# Substitutions in a minibinder against a stress-response A/B barrel protein

The target was the stress-response A/B barrel domain-containing protein from Aeromicrobium.

Target sequence: MTQVVHTVLFELDPEQPDAVDAAVDALRALRSLPGVISMTVGPNVSPEGLAQGYTHALVAVFGSAADRDHYLTAPEHVAAVELLQPCLRHVAVVDVDVDVDVEA

Starting minibinder sequence: SPVATLKTLLRAFASGAKKAEDEEEVAKHEGLGRKHYKRAKRKAKEAGDEEAVRQIEALYEGFLKKVRKARERVRAAQ

In silico complex, binder last:
Amino acid sequence: MTQVVHTVLFELDPEQPDAVDAAVDALRALRSLPGVISMTVGPNVSPEGLAQGYTHALVAVFGSAADRDHYLTAPEHVAAVELLQPCLRHVAVVDVDVDVDVEA
Amino acid sequence: SPVATLKTLLRAFASGAKKAEDEEEVAKHEGLGRKHYKRAKRKAKEAGDEEAVRQIEALYEGFLKKVRKARERVRAAQ
Repeated sequence: MTQVVHTVLFELDPEQPDAVDAAVDALRALRSLPGVISMTVGPNVSPEGLAQGYTHALVAVFGSAADRDHYLTAPEHVAAVELLQPCLRHVAVVDVDVDVDVEA
Repeated sequence: SPVATLKTLLRAFASGAKKAEDEEEVAKHEGLGRKHYKRAKRKAKEAGDEEAVRQIEALYEGFLKKVRKARERVRAAQ
């Protein structure tokens, strides 16, 4: 069985604090969607100086690529993306496959 | 718009409340809904948009009904 770890980095505009707050709250609520095993959304607190301007991250784990694909097209996800529009400056996405049934 | 923003958020928070496992989680989603309701209503009033205020009140009333059902479900399961 292959899970998908979906990582999104956001540069959200601090001059739009209400829009940022709404977008982050909406993103966290996506945790409830089918196929989401776990989800974390929060501000970038990395101390290394390597943030590259990214202010927030979302990390979600899906039970399968199909679950991730359904999530990406869900009306709730589309709506959260729309809420991001007024405050989203940059975004980067990386998806990684992870095998979870490896037992000796 | 404040109405469209609130509609999106309340749907998400109601969905979360429906899946909540205890009263604390239901209350968390209710609090988020109230936070964004107050913000949307303030913005609509500052814009003088009476239609938006009416729509915001209706959205929030529907949301509170969903939260009440979620709370009853959790209490019955405890």

All structures and binding effects described here were predicted by computation, and none was measured in an experiment.

## The middle of helices 1 and 2

With K35R, in helix 2, the binder was predicted to hold the target far more loosely than the starting design did. Binder Lys35 had formed salt bridges with target Asp21 and Asp25, which lie a helical turn apart, whereas the mutant had no reliable placement on the target. Arginine kept the positive charge, so its longer reach and broad, flat head may have suited this pair of carboxylates less well.

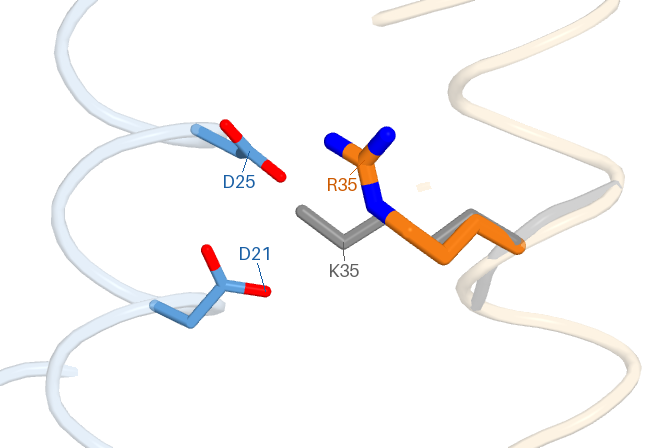
K35R laid onto the earlier design's pose, with the old side chain in gray, the new one in orange and target Asp21 and Asp25 in blue. These views use one predicted model apiece and draw its polar contacts as dashes; the text counts only contacts that most of the models share.

H36Y, at the next position, likely disfavored complex formation relative to the start. Binder His36 had lain against target Asp21, Ala22 and Asp25 and hydrogen-bonded to Asp25. Tyrosine kept that bond and added others to the backbone of Asp21 and Ala22, but it no longer packed against Asp21, and binder Arg39 lost its packing with target Asp18. The larger ring may have cost more in fit than the extra hydrogen bonds returned.

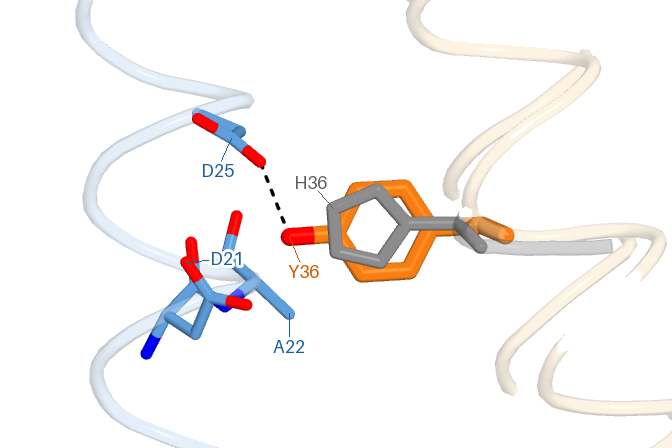
H36Y beside target Asp21, Ala22 and Asp25.

In the predictions, A12Y in helix 1 appeared to compromise binding severely. Binder Ala12 had only grazed target Ala29, and with tyrosine there the complex could not be modelled with confidence. A long, rigid aromatic side chain was probably more than the space could accept.

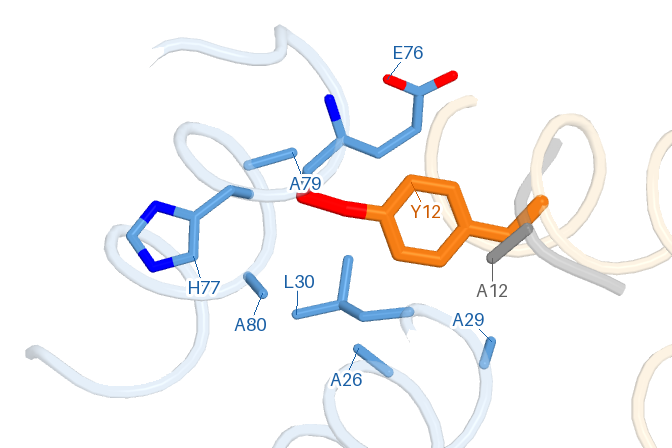
A12Y with target Ala26, Ala29, Leu30, Glu76, His77, Ala79 and Ala80.

The F13Y mutant was computed to be a much weaker binder than the start. Phe13, on binder helix 1, had rested against target Asp25 and Ala29, and the tyrosine version yielded no dependable bound structure. The only addition was a hydroxyl, which may have been crowded or shielded from water without a hydrogen-bond partner.

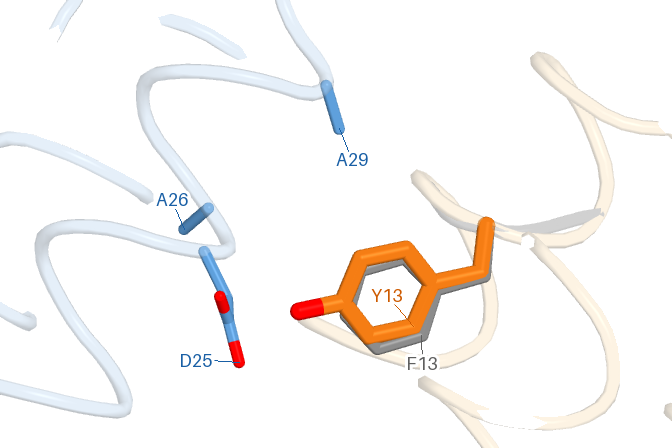
F13Y laid onto the earlier design's pose, with target Asp25, Ala26 and Ala29.

The calculations placed K35E far below the starting design. The salt bridges from binder Lys35 to target Asp21 and Asp25 gave way to a complex of uncertain geometry. Repulsion was the natural reading, since the substitution put a negative charge at a position that had faced two others.

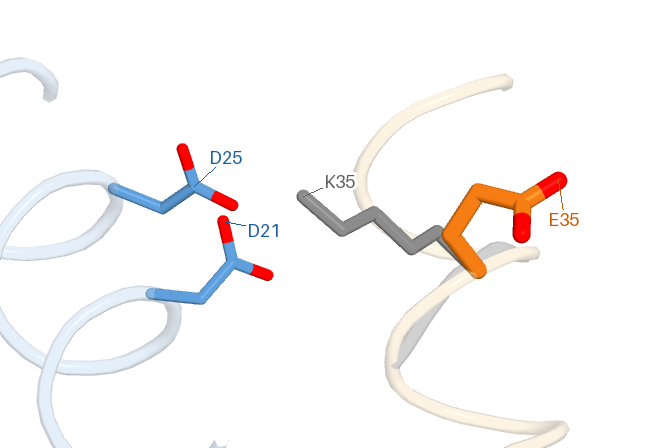
K35E laid onto the earlier design's pose, with target Asp21 and Asp25.

The L9M mutant was expected to associate with the target much less readily than the start, which remained the best design so far. Leu9, on binder helix 1, had made nonpolar contact with target Ala22 and Leu83, while methionine gave no convincing docked arrangement. Both residues are hydrophobic, so the site presumably depended on leucine's compact, branched shape.

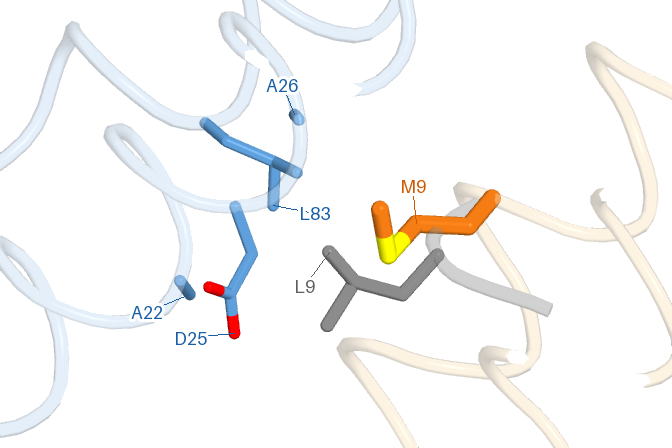
L9M among target Ala22, Asp25, Ala26 and Leu83.

## Charged and polar positions along the interface

After K19R, toward the end of helix 1, the binder was predicted to grip the target far more tightly than the start did. Binder Lys19 had merely brushed target Ser32. Arginine settled against Ser32 and Leu33, where a target helix runs into a loop, and formed a salt bridge with target Glu76. Closer packing at this edge plausibly helped, although this mutant could not separate its share from that of the salt bridge. K19R was carried forward.

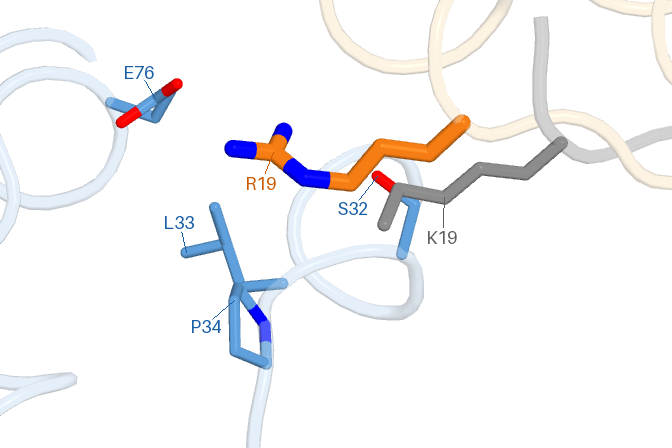
K19R near target Ser32, Leu33, Pro34 and Glu76.

K35R, now made on the design carrying Arg19, was computed to disfavor complex formation strongly. As before, lysine's salt bridges to target Asp21 and Asp25 were exchanged for a complex too uncertain to interpret. The added contacts on helix 1 evidently did not make up for changing binder Lys35.

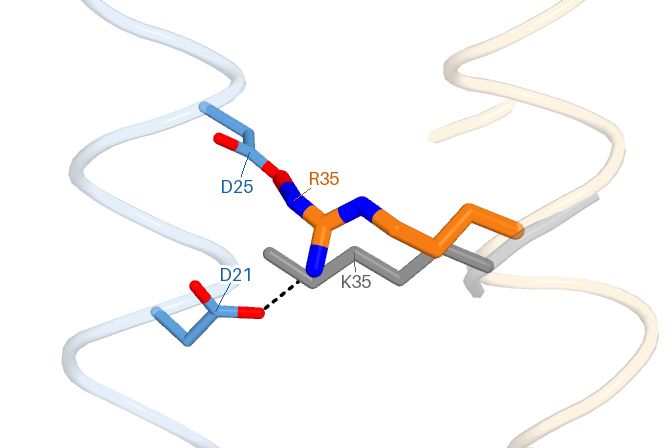
K35R in the Arg19 background, with target Asp21 and Asp25.

As modelled, K28F in helix 2 appeared to boost binding over the best design so far. Binder Lys28 had made no lasting contact, whereas phenylalanine lay against target Arg28 and Arg31. An aromatic ring can pack well along arginine side chains, and removing a positive charge near them may also have helped. Nearby, binder Glu25 gained a salt bridge to target Arg31 and a hydrogen bond to target Ser32, and binder His29 came against target Ala29. Binder Thr8 lost its contact with target Ala79. K28F was kept alongside K19R.

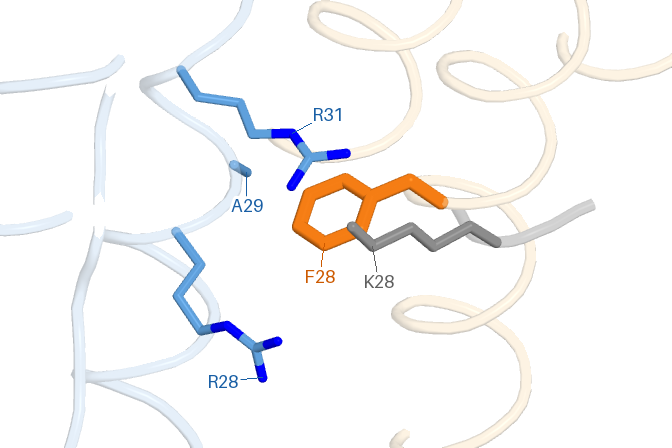
K28F with target Arg28, Ala29 and Arg31.

The E25R mutant, altered early in helix 2, was a far weaker predicted binder than this double mutant. Binder Glu25 had paired with target Arg31 and hydrogen-bonded to target Ser32. Arginine lost both interactions and brought its own positive charge close to Arg31, which was the likeliest cause. Farther along the helix, binder Arg39 also lost its salt bridge to target Asp18.

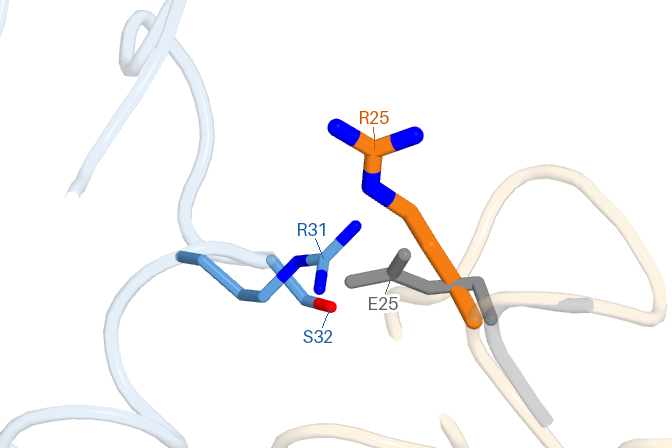
E25R beside target Arg31 and Ser32.

Modelling put R39H about level with the best design so far, and it was not retained. Arg39, on binder helix 2, had formed salt bridges with target Asp18 and Asp21, while histidine made just a hydrogen bond to Asp18. Those bridges apparently added little, perhaps because binder Lys35 and Lys43 already offered positive charge to the same aspartates.

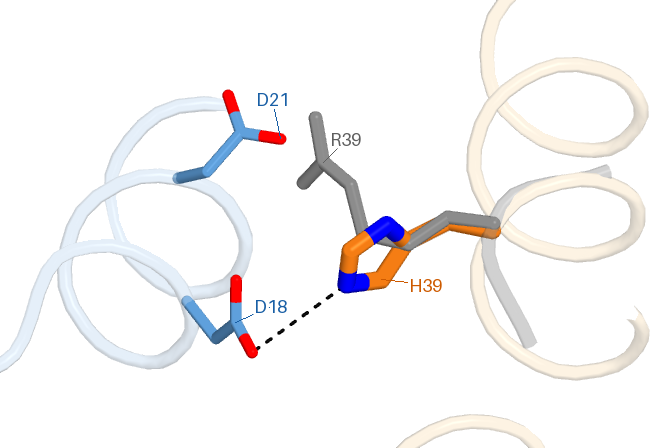
R39H with target Asp18 and Asp21.

The H29Y mutant was predicted to associate about as readily as the best design so far. His29, on binder helix 2, had touched target Ala29 and hydrogen-bonded to target Ser32. Tyrosine preserved both contacts, packed against Ser32 and added hydrogen bonds to the backbone of both residues, while binder Glu25 lost its bond to Ser32. The gains and the loss may have roughly cancelled, and His29 stayed.

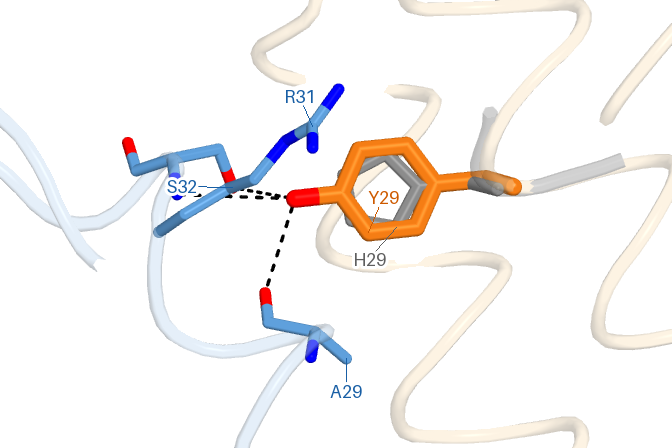
H29Y near target Ala29, Arg31 and Ser32.

## Side chains facing target Ala22 and Ala79 to Leu83

With L9F, the modelled hold on the target was far looser than that of the best design so far. Binder Leu9 by now touched target Ala22, Ala26 and Leu83. Phenylalanine kept Ala22 and Leu83 but lost Ala26, and binder Arg39 lost both its salt bridge to target Asp18 and its packing against target Asp21. The ring may have shifted how the binder sat. Together with L9M, this suggested a site selective for shape as well as hydrophobicity.

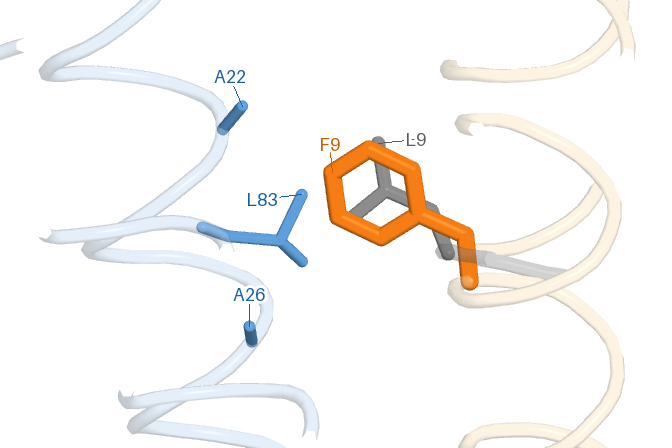
L9F among target Ala22, Ala26 and Leu83.

A12I, a turn farther along helix 1, likely favored complex formation. Binder Ala12 had no persistent partner in the best design so far, and isoleucine reached target Ala79 and Ala80. Given the result with tyrosine, the space seemed to suit a medium-sized aliphatic side chain that could meet those methyl groups without crowding them. A12I joined K19R and K28F.

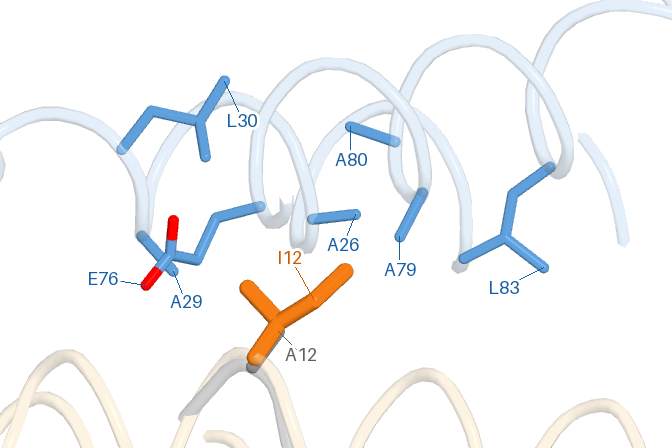
A12I with target Ala26, Ala29, Leu30, Glu76, Ala79, Ala80 and Leu83.

Against this triple mutant, H36M appeared to impair predicted binding greatly. Like binder His36, methionine lay against target Asp21, Ala22 and Asp25, but it lacked the hydrogen bond to Asp25, and binder Leu9 lost contact with target Ala26. Tyrosine had kept that hydrogen bond and suffered less, albeit in an earlier background. The position therefore seemed to need both a hydrogen-bond donor and a small ring.

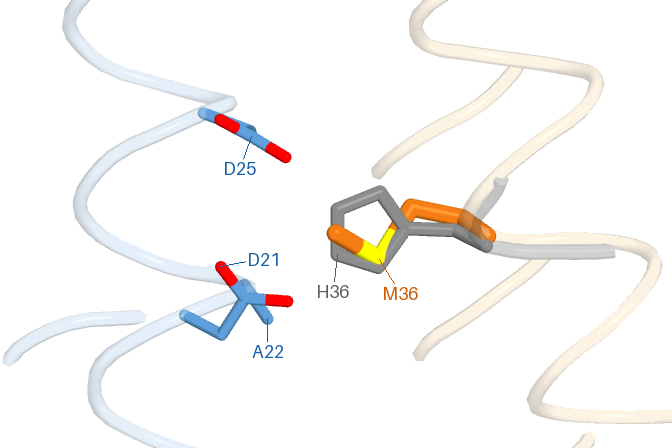
H36M beside target Asp21, Ala22 and Asp25.

## The edge from target Arg31 to Pro34

The E25D mutant was essentially no different from the best design so far in computed binding. The shorter aspartate kept the salt bridge to target Arg31 but lost the hydrogen bond to target Ser32, while binder Arg19 picked up packing against that serine. Read alongside E25R, this suggested that negative charge mattered more here than length. Binder Glu25 was retained.

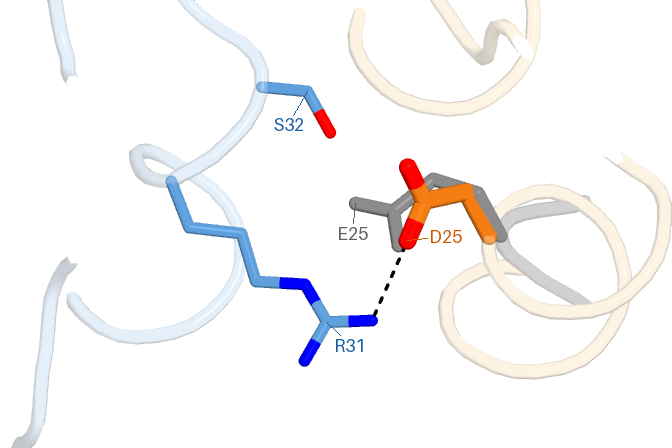
E25D with target Arg31 and Ser32.

The prediction for R19L placed it roughly level with the best design so far. In that design, binder Arg19 lay against target Leu33 and Pro34 and paired with target Glu76. Leucine touched target Ser32 and Leu33 with no salt bridge at all. Contact with Leu33, which arginine and leucine shared and lysine lacked, may thus have mattered more than charge. Arg19 stayed.

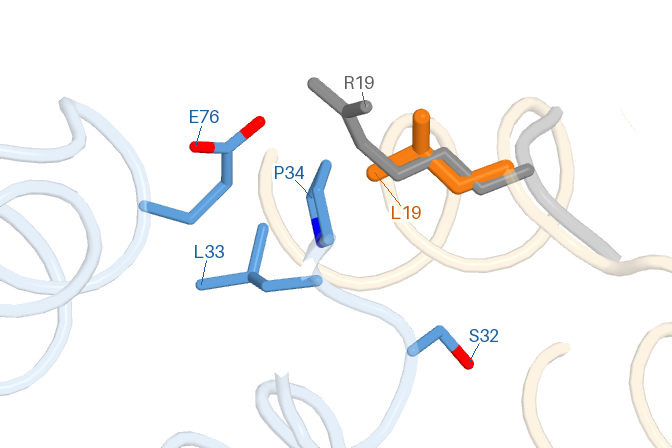
R19L near target Ser32, Leu33, Pro34 and Glu76.

## The whole interface

The best design overall carried A12I, K19R and K28F. It was predicted to bind far better than the start, and its interface was modelled with confidence.

Final minibinder sequence: SPVATLKTLLRIFASGAKRAEDEEEVAFHEGLGRKHYKRAKRKAKEAGDEEAVRQIEALYEGFLKKVRKARERVRAAQ

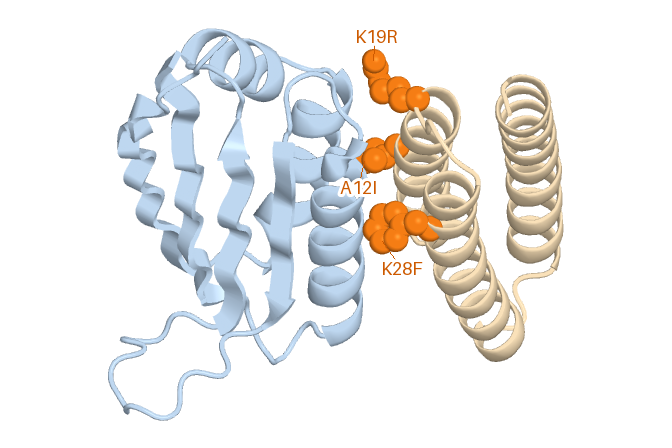
The final complex, with the target in pale blue, the binder in pale orange and the side chains from A12I, K19R and K28F as orange spheres.

On binder helix 1, the predictions favored closely fitted nonpolar side chains: Leu9 against target Ala22, Ala26 and Leu83, Ile12 against target Ala79 and Ala80, and Phe13 against target Asp25 and Ala29. At binder position 19 they favored a residue able to pack against target Leu33, with arginine and leucine serving about equally.

On helix 2, they favored Lys35 and the hydrogen-bonding His36 opposite target Asp21 and Asp25, phenylalanine at position 28 against target Arg28 and Arg31, and either acidic residue at position 25 to pair with target Arg31. Binder positions 29 and 39 each tolerated the one alternative tried.

The predictions argued against setting like charges opposite each other at binder positions 25 and 35, and against tyrosine at 12, 13 or 36. Methionine or phenylalanine at 9, arginine at 35 and methionine at 36 were also disfavored, so at these closely fitted positions even a chemically similar side chain could carry a large predicted cost.